# Editing an antibody Fv against an Acidianus HEAT repeat protein

The binder covers a mostly helical surface of a HEAT repeat domain-containing protein from Acidianus. One stretch is polar and rich in glutamate, another presents a tyrosine and an arginine, and a third forms a hydrophobic patch of valine, leucine and tyrosine.

Target sequence: MESRIKEYLQSEDKELKHEAWNYVEAHYKELGKDFIIEMLKFPDTGTRYRAWNFVKKLVEEKFLTVEECKALSPYFLEMLKDNNVVVRALSWYVTLIPLIDIGIIDKEKVVKEYSRYLCEIKEQEYKDVLEEVREELGIKC

Starting Fv: VH: EVKLEESGGGLVQPGGSMKLSCVASGFHLYNQSINWVRQSPEKGLEWVAEIYIDIDEDVTYYAESVKGRFTISSDKSKRSVYLQMNNLRAEDTGIYFCSLGNPFFDYWGQGTLVTVSS VL: QAVVTQESALTTSPGETVTLTCRSSTGAVSDVYYANWVQEKPDHLFTGLIGGTSNRLPGVPARFSGSLIGDKAALTITGAQTDDEAIYFCALRYFGYWVFGGGTKLTVL

In silico complex, binder last:
């Protein structure tokens, strides 16, 4: 079961990949902590992105601890500087603030060390949402 | 402050085509499902199509009643989702809503009326 | 195709607790069905209440809660108000499609 789900989570069949992640969200308690930790490190960027978006819920339910997630934070932080502008923009806009709020990511470290990767995003489709991020974090570009 | 606005509905003859639009403001489309749902007196509320805006490729799903006739698509730079409806039938008549959410049906538009009649 | 079944109508009074249910023809409803609850008020005004079985949309009053009860998804209104008079739909996710129930007309008297 678990190895088949991991196979689907990196499948070229996009419907199967999407439904596999829906299954993980519905059955994470049965899949277990180690399985979810593997998702936070997962090679497929889409699956890893979804896993990091899931972290807030998992910490609030005490399925994972803040300290466990802090230890894995390099796998998230890498996405803040991803060469793929979609991955980078969404990691800044959707994923980062919740992780700061629950204490997994240090706001000051991100502002000091990662701000240029946010500022380099020029694509028009992200203009409004990234302006919100800059205002929230106090980042001047 | 999420707002959804549908447009493009109207009167069309059986066998005709129509394109509906859904424009989102105050919200990004990524990691979200956008659904078209229609309402008619005869069938109540009926799910029609879904587009999940993925980091890699968008994922699309269709109700059996519309497969091969309807196509859902997006323009992410305009925060818009479209429903191309071909070979329309009388049973396609209804008010068409777009709905956006994480996970699925959190926000709804006001609807656009599609009438398929000769 | 699966069939989703809801009570056609329920009546309650202000201050009472009422529970609406949502049944799948395929068997017991679990979190994998991603039960959603949507409120319809006059002139086709739809508002999402609950997604993913129990996740309340921000801004939705705390008196609305979602859960699994037995083999069904459930929407519970704790301390019903006259303004809660509406039609309530559930939607269940299957592999690759959604099915809406017929809706429950809730009357608050």

Binder residues carry H: for the heavy chain or L: for the light chain, and target residues have no prefix. Numbering runs sequentially along each chain and follows no antibody scheme. All structures are computed, and each edit's effect is inferred from the predicted interface, not measured.

At the start, H:His28, H:Tyr30 and H:Ile55 cover the hydrophobic patch, while H:Tyr52 and H:Tyr61 rest against His18. Salt bridges join H:Asp54 to Arg50, H:Asp56 to Lys17 and L:Arg93 to Glu19. Each step edits the reference, meaning the best design so far, and is compared with it.

## 1. H:Asp56Leu

H:Asp56Leu, in CDR-H2, is predicted to be deleterious. The aspartate forms a salt bridge with Lys17, whereas leucine only grazes Gly46, Asn84 and Val87. Hydrogen bonds from H:Tyr61 to Glu19 and from L:Tyr34 to the Asn22 backbone also disappear. Leucine seems to offer too little packing to repay these losses, and the reference stands.

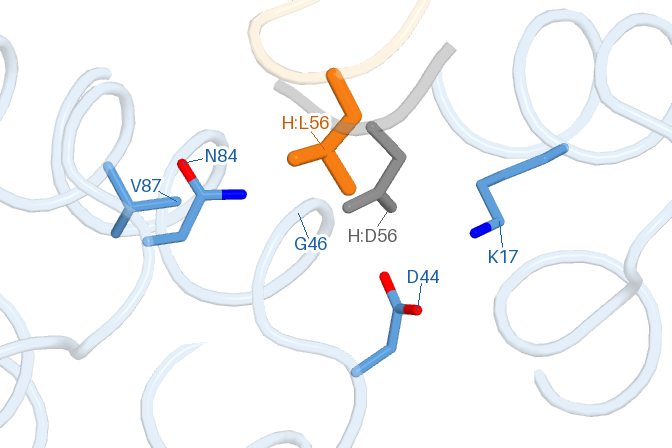
H:Asp56Leu, with the old side chain in gray, the new one in orange, and target residues including Lys17, Asn84 and Val87 in blue. Each close-up shows one of several predicted models, with close polar atoms joined by dashes; the description keeps to bonds found in a majority of the models.

## 2. L:Gly96Lys

The prediction for L:Gly96Lys, in CDR-L3, is neutral. Glycine just brushes Glu19, while lysine reaches Glu15 to form a salt bridge. A positive charge suits this acidic stretch, but nearby hydrogen bonds are reshuffled, with H:Glu50 replacing H:Tyr61 as a partner of His18. Gains and losses may cancel, and the edit is not kept.

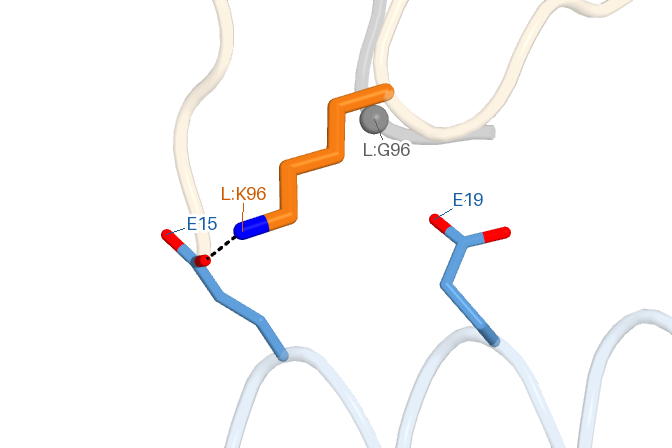
L:Gly96Lys with target residues Glu15 and Glu19.

## 3. H:Val59Glu

H:Val59Glu has a deleterious predicted effect and is dropped. This CDR-H2 valine lies against Lys14 and Glu15. The edited binder cannot be placed reliably, so its contacts are unknown. Plausibly, a carboxylate gives up nonpolar packing and is repelled by Glu15.

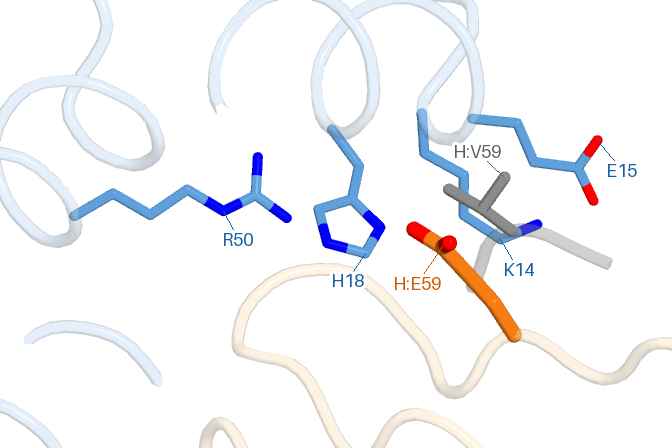
H:Val59Glu with target residues Lys14, Glu15, His18 and Arg50.

## 4. L:Arg93Asn

In CDR-L3, L:Arg93Asn is predicted to be strongly deleterious. Arginine pairs with Glu19 in the reference, and the variant yields no trustworthy binding geometry. Asparagine is shorter and uncharged, so the result suggests that this salt bridge helps anchor the light chain. Arginine stays.

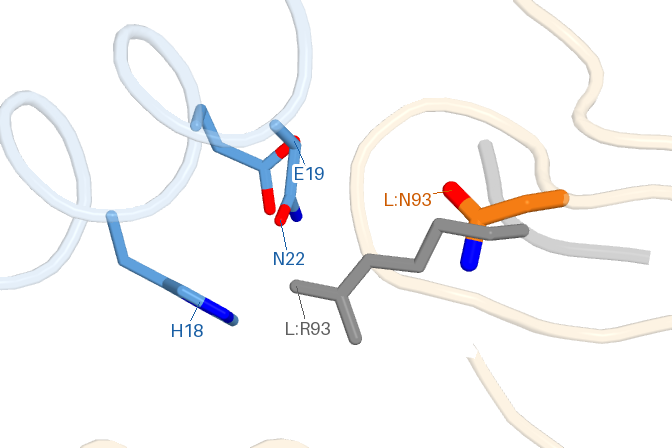
L:Arg93Asn with target residues His18, Glu19 and Asn22.

## 5. L:Asn55Ala

L:Asn55Ala comes out neutral in the prediction. The CDR-L2 asparagine only skims Lys57, and alanine has no lasting contact with the target. Elsewhere, H:Asn31 gains a hydrogen bond to Tyr49. There appears to be little to lose at this peripheral position, and the reference is unchanged.

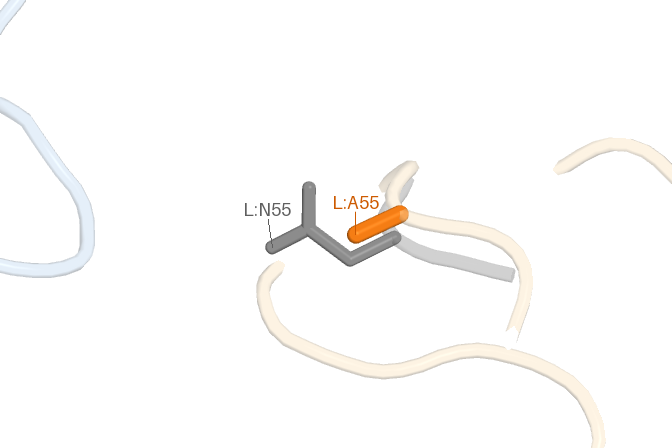
L:Asn55Ala, with the old binder laid onto the new pose and no target residue near enough to draw.

## 6. H:Asp58Glu

H:Asp58Glu, in CDR-H2, is predicted to be deleterious and is discarded. Aspartate takes part in a backbone hydrogen bond with Lys14, while glutamate holds no steady contact, and neighbouring H:Glu57 settles against Lys14 instead. Since the charge is the same, the extra methylene may be disturbing how the loop sits.

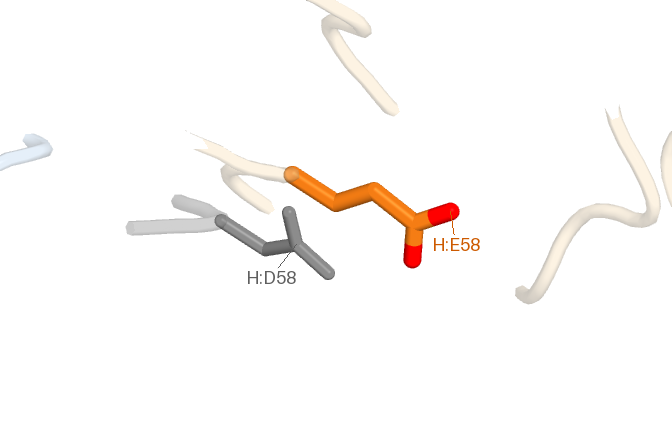
H:Asp58Glu, with no target residue near enough to draw.

## 7. H:Ser33Lys and L:Asp31Leu

Together, H:Ser33Lys and L:Asp31Leu are predicted to be strongly beneficial. In CDR-H1, a serine without a steady partner becomes a lysine that forms a salt bridge with Glu25. In CDR-L1, an aspartate grazing Ala26 becomes a leucine with no stable contact. H:Tyr61 and L:Tyr33 gain packing against Glu19, while H:Asp58 and H:Val59 lose contacts with Lys14.

Both edits shift the binder's charge in the positive direction, which may suit this glutamate-rich surface, but the gain cannot be assigned to either alone. The pair enters the new reference.

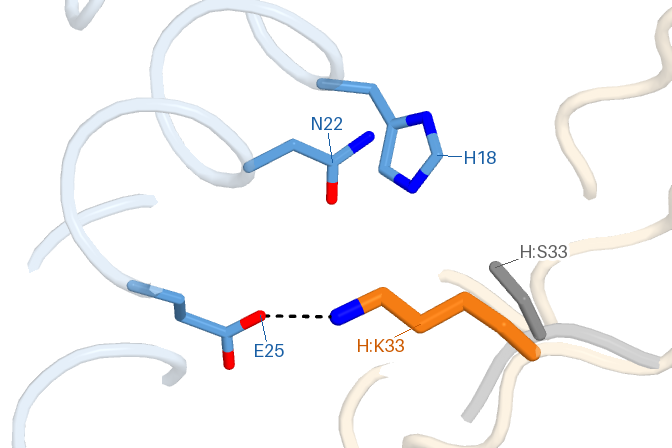
H:Ser33Lys with target residues His18, Asn22 and Glu25, the old binder laid onto the new pose.

## 8. H:Asp56Phe

A beneficial effect is predicted for H:Asp56Phe, and it is carried forward. In this reference the aspartate no longer pairs with Lys17 and merely brushes Lys14. Phenylalanine packs against Val87, although H:Asn31 loses its packing with Asn53.

Leucine in step 1 displaced a salt bridge and hardly reached the hydrophobic patch. Here there is probably less to give up, and the larger ring may reach the patch more easily. Because the backgrounds differ, the two explanations cannot be separated.

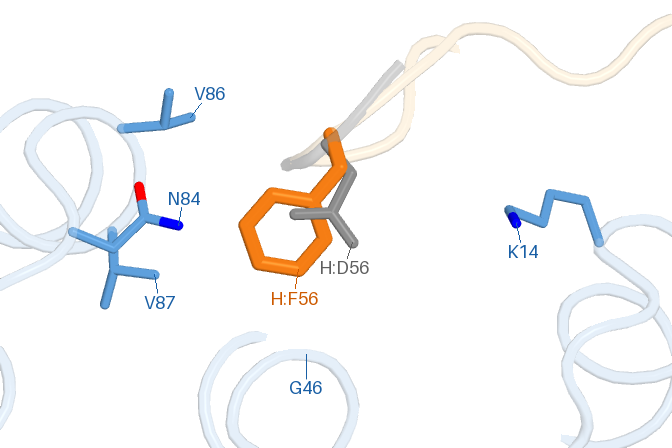
H:Asp56Phe with target residues including Lys14, Val86 and Val87.

## 9. H:Glu57Asp

H:Glu57Asp is predicted to make no appreciable difference. The CDR-H2 glutamate both lies along Lys14 and forms a salt bridge with it, while the shorter aspartate keeps only the packing. That charge pair therefore seems to contribute little. The reference retains glutamate.

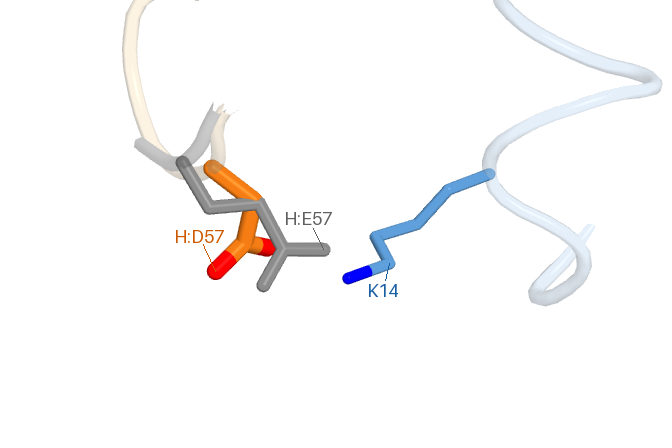
H:Glu57Asp with target residue Lys14.

## 10. H:Val59Leu

For H:Val59Leu the predicted effect is neutral, so valine remains. Valine now contacts Lys14, Glu15 and His18, and leucine keeps Lys14 and His18. H:Tyr61 loses hydrogen bonds to Glu19 and the Glu15 backbone, but H:Glu50 also ceases to sit near the like-charged Glu19. Unlike glutamate in step 3, another aliphatic side chain appears acceptable here.

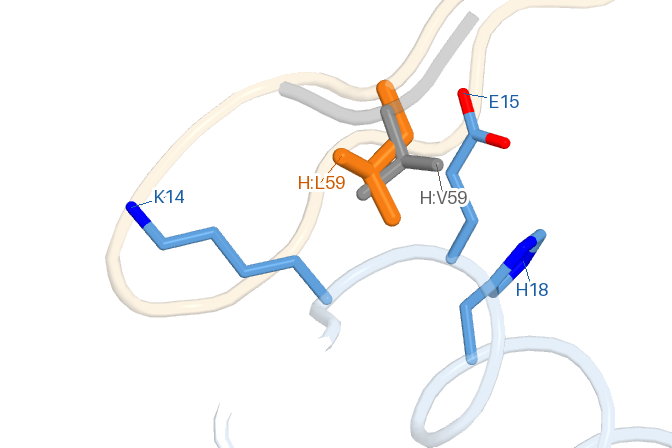
H:Val59Leu with target residues Lys14, Glu15 and His18.

## 11. H:Val59Ile and H:Asn102Phe

Combining H:Val59Ile with H:Asn102Phe is predicted to be neutral. Of valine's partners, isoleucine retains only His18. In CDR-H3, phenylalanine lies against Glu25, Phe54 and Lys57, where asparagine had no steady contact. The changes at H:Tyr61 and H:Glu50 seen in step 10 recur. The new packing may offset a loss or may simply matter little, and neither edit is kept.

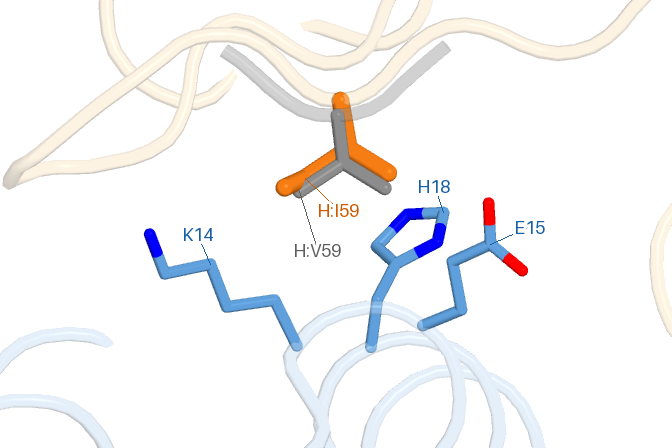
H:Val59Ile with target residues Lys14, Glu15 and His18.

## 12. L:Asn55Glu and L:Gly96Arg

L:Asn55Glu with L:Gly96Arg leaves the prediction essentially unchanged. Glutamate turns a glancing contact with Lys57 into a salt bridge, but also sits close to Glu61. Arginine preserves glycine's backbone hydrogen bond to Glu19, lies along Glu15 and Glu19, and forms a salt bridge with Glu15. Repulsion and the cost of desolvating charges may absorb the added attraction. The reference stands.

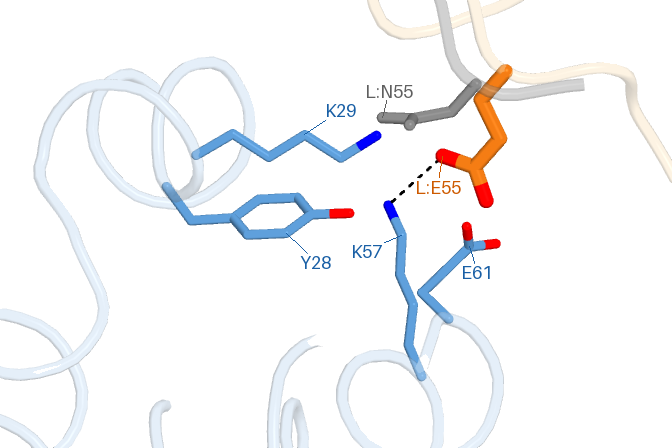
L:Asn55Glu with target residues Tyr28, Lys29, Lys57 and Glu61.

## 13. H:Lys33Thr

H:Lys33Thr is predicted to be neutral, and lysine stays. Its salt bridge with Glu25 and hydrogen bond to Asn22 give way to a faint threonine contact with His18. New contacts elsewhere may compensate, as H:Tyr52 meets Arg50 and L:Asn55 hydrogen bonds to the Ala26 backbone. The advantage gained in step 7 thus survives without the Glu25 salt bridge, a warning against crediting the most visible contact.

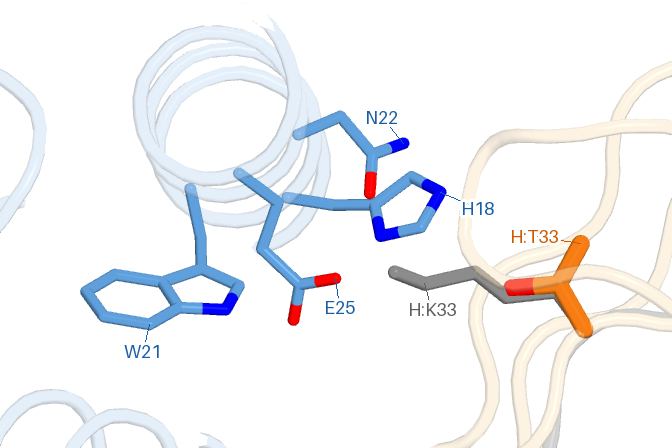
H:Lys33Thr with target residues His18, Trp21, Asn22 and Glu25.

## 14. H:Tyr30Ile

A strongly deleterious effect is predicted for H:Tyr30Ile. The CDR-H1 tyrosine spans Leu90, Tyr93 and Val94, whereas isoleucine reaches Leu90 and Val94 but misses Tyr93. H:Tyr61 also loses its hydrogen bond to His18, and new contacts from H:Asn31 and H:Lys33 do not rescue the design. The patch seems to need the reach and flat face of the ring as well as hydrophobicity. Tyrosine is retained.

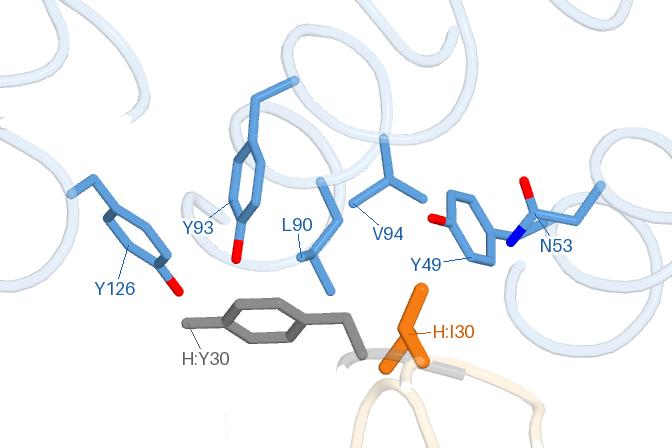
H:Tyr30Ile with target residues including Leu90, Tyr93 and Val94.

## 15. H:Phe56Asp and L:Gly96Lys

The pair H:Phe56Asp and L:Gly96Lys is predicted to be deleterious and is set aside. Aspartate exchanges the ring's contact with Val87 for salt bridges to Lys17 and Arg50. Lysine keeps the backbone hydrogen bond to Glu19 and adds packing and a salt bridge with Glu15.

The lysine alone was neutral in step 2, and the aspartate reverses step 8, so losing phenylalanine is the likelier cause. Added salt bridges apparently do not make up for its nonpolar packing.

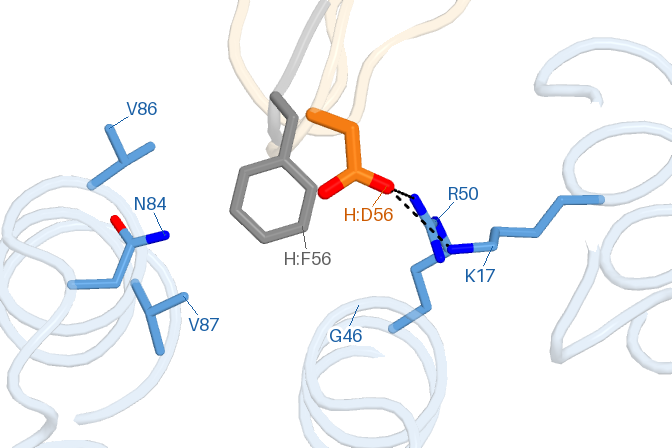
H:Phe56Asp with target residues including Lys17, Arg50 and Val87.

## 16. L:Tyr34Leu

L:Tyr34Leu, in CDR-L1, is predicted to be beneficial and joins the reference. Tyrosine rests on Ala26, while leucine sits against Asn22. Its neighbours also engage: L:Leu31 gains packing and a backbone hydrogen bond with His27, and L:Val32 meets Tyr23, although L:Tyr33 leaves Glu19. The smaller side chain may let the loop settle more closely along the helix.

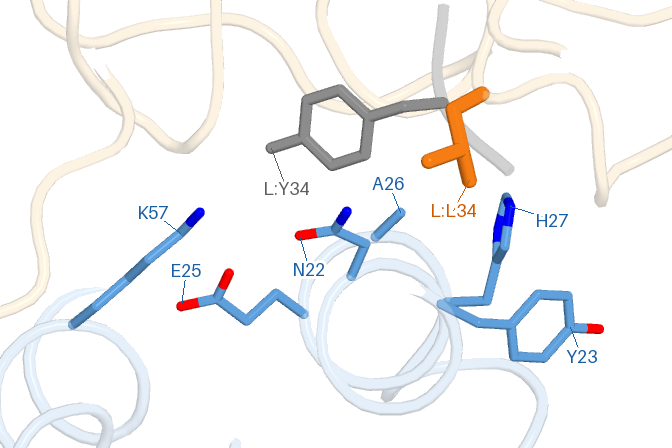
L:Tyr34Leu with target residues including Asn22, Tyr23, Ala26 and His27.

## 17. L:Leu31His and L:Val32Met

The predicted result of L:Leu31His with L:Val32Met is neutral. Histidine reproduces leucine's packing against His27 and Glu30 and its backbone hydrogen bond to His27. Methionine keeps valine's contact with Tyr23 and extends to Met1. L:Leu34 also reaches Tyr23, while H:Lys33 loses its hydrogen bond to Asn22. These positions seem to accept different side chains that preserve the loop's contacts, and neither edit is adopted.

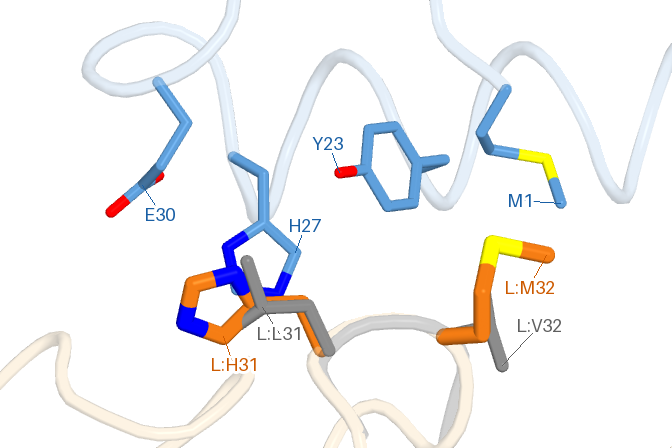
L:Leu31His and L:Val32Met with target residues Met1, Tyr23, His27 and Glu30.

## The resulting design

The best design overall is the reference from step 16, carrying H:Ser33Lys, H:Asp56Phe, L:Asp31Leu and L:Tyr34Leu. It is predicted to be far better than the start, and its interface is modelled with confidence.

Final Fv: VH: EVKLEESGGGLVQPGGSMKLSCVASGFHLYNQKINWVRQSPEKGLEWVAEIYIDIFEDVTYYAESVKGRFTISSDKSKRSVYLQMNNLRAEDTGIYFCSLGNPFFDYWGQGTLVTVSS VL: QAVVTQESALTTSPGETVTLTCRSSTGAVSLVYLANWVQEKPDHLFTGLIGGTSNRLPGVPARFSGSLIGDKAALTITGAQTDDEAIYFCALRYFGYWVFGGGTKLTVL

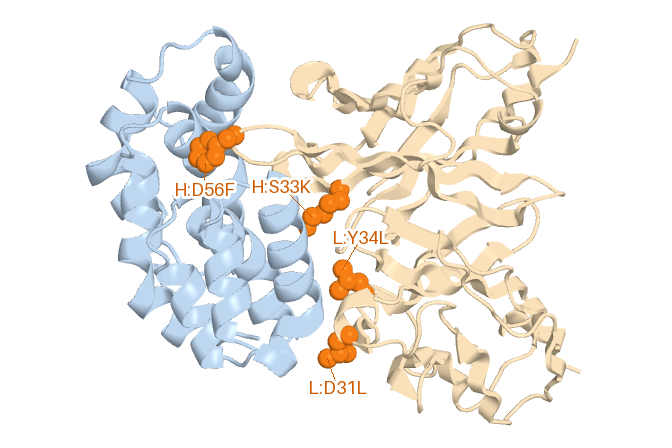
The whole final complex, with the target in pale blue, the binder in pale orange and the side chains that differ from the start as orange spheres.

## What this target wants from a binder

On the hydrophobic patch, the predictions favor aromatic side chains: H:Tyr30 across Leu90, Tyr93 and Val94, and H:Phe56 against Val86 and Val87. On the acidic stretch, they favor the long, positive L:Arg93 opposite Glu19 and an aliphatic residue such as H:Val59 beside Glu15. They also prefer L:Leu34 to the bulkier tyrosine, with CDR-L1 lying along Asn22, Tyr23 and His27.

H:Lys33 and L:Leu31 together bring the largest predicted gain, though threonine can replace the former and histidine, tried alongside L:Met32, the latter. H:His28, H:Tyr52, H:Asp54, H:Ile55, H:Tyr61 and L:Phe95 contact the target in both the starting and final models, but no edit tests them.

The predictions argue against replacing H:Tyr30 with a shorter aliphatic residue, making L:Arg93 short and neutral, putting an acid in place of H:Val59 or H:Phe56, and, at least in the starting design, lengthening H:Asp58. Extra salt bridges to Glu15 or Lys57 bring no predicted gain in the combinations tried. Overall, they favor preserving the charge pair with Glu19, covering the hydrophobic patch with rings and letting CDR-L1 fit closely against the helix.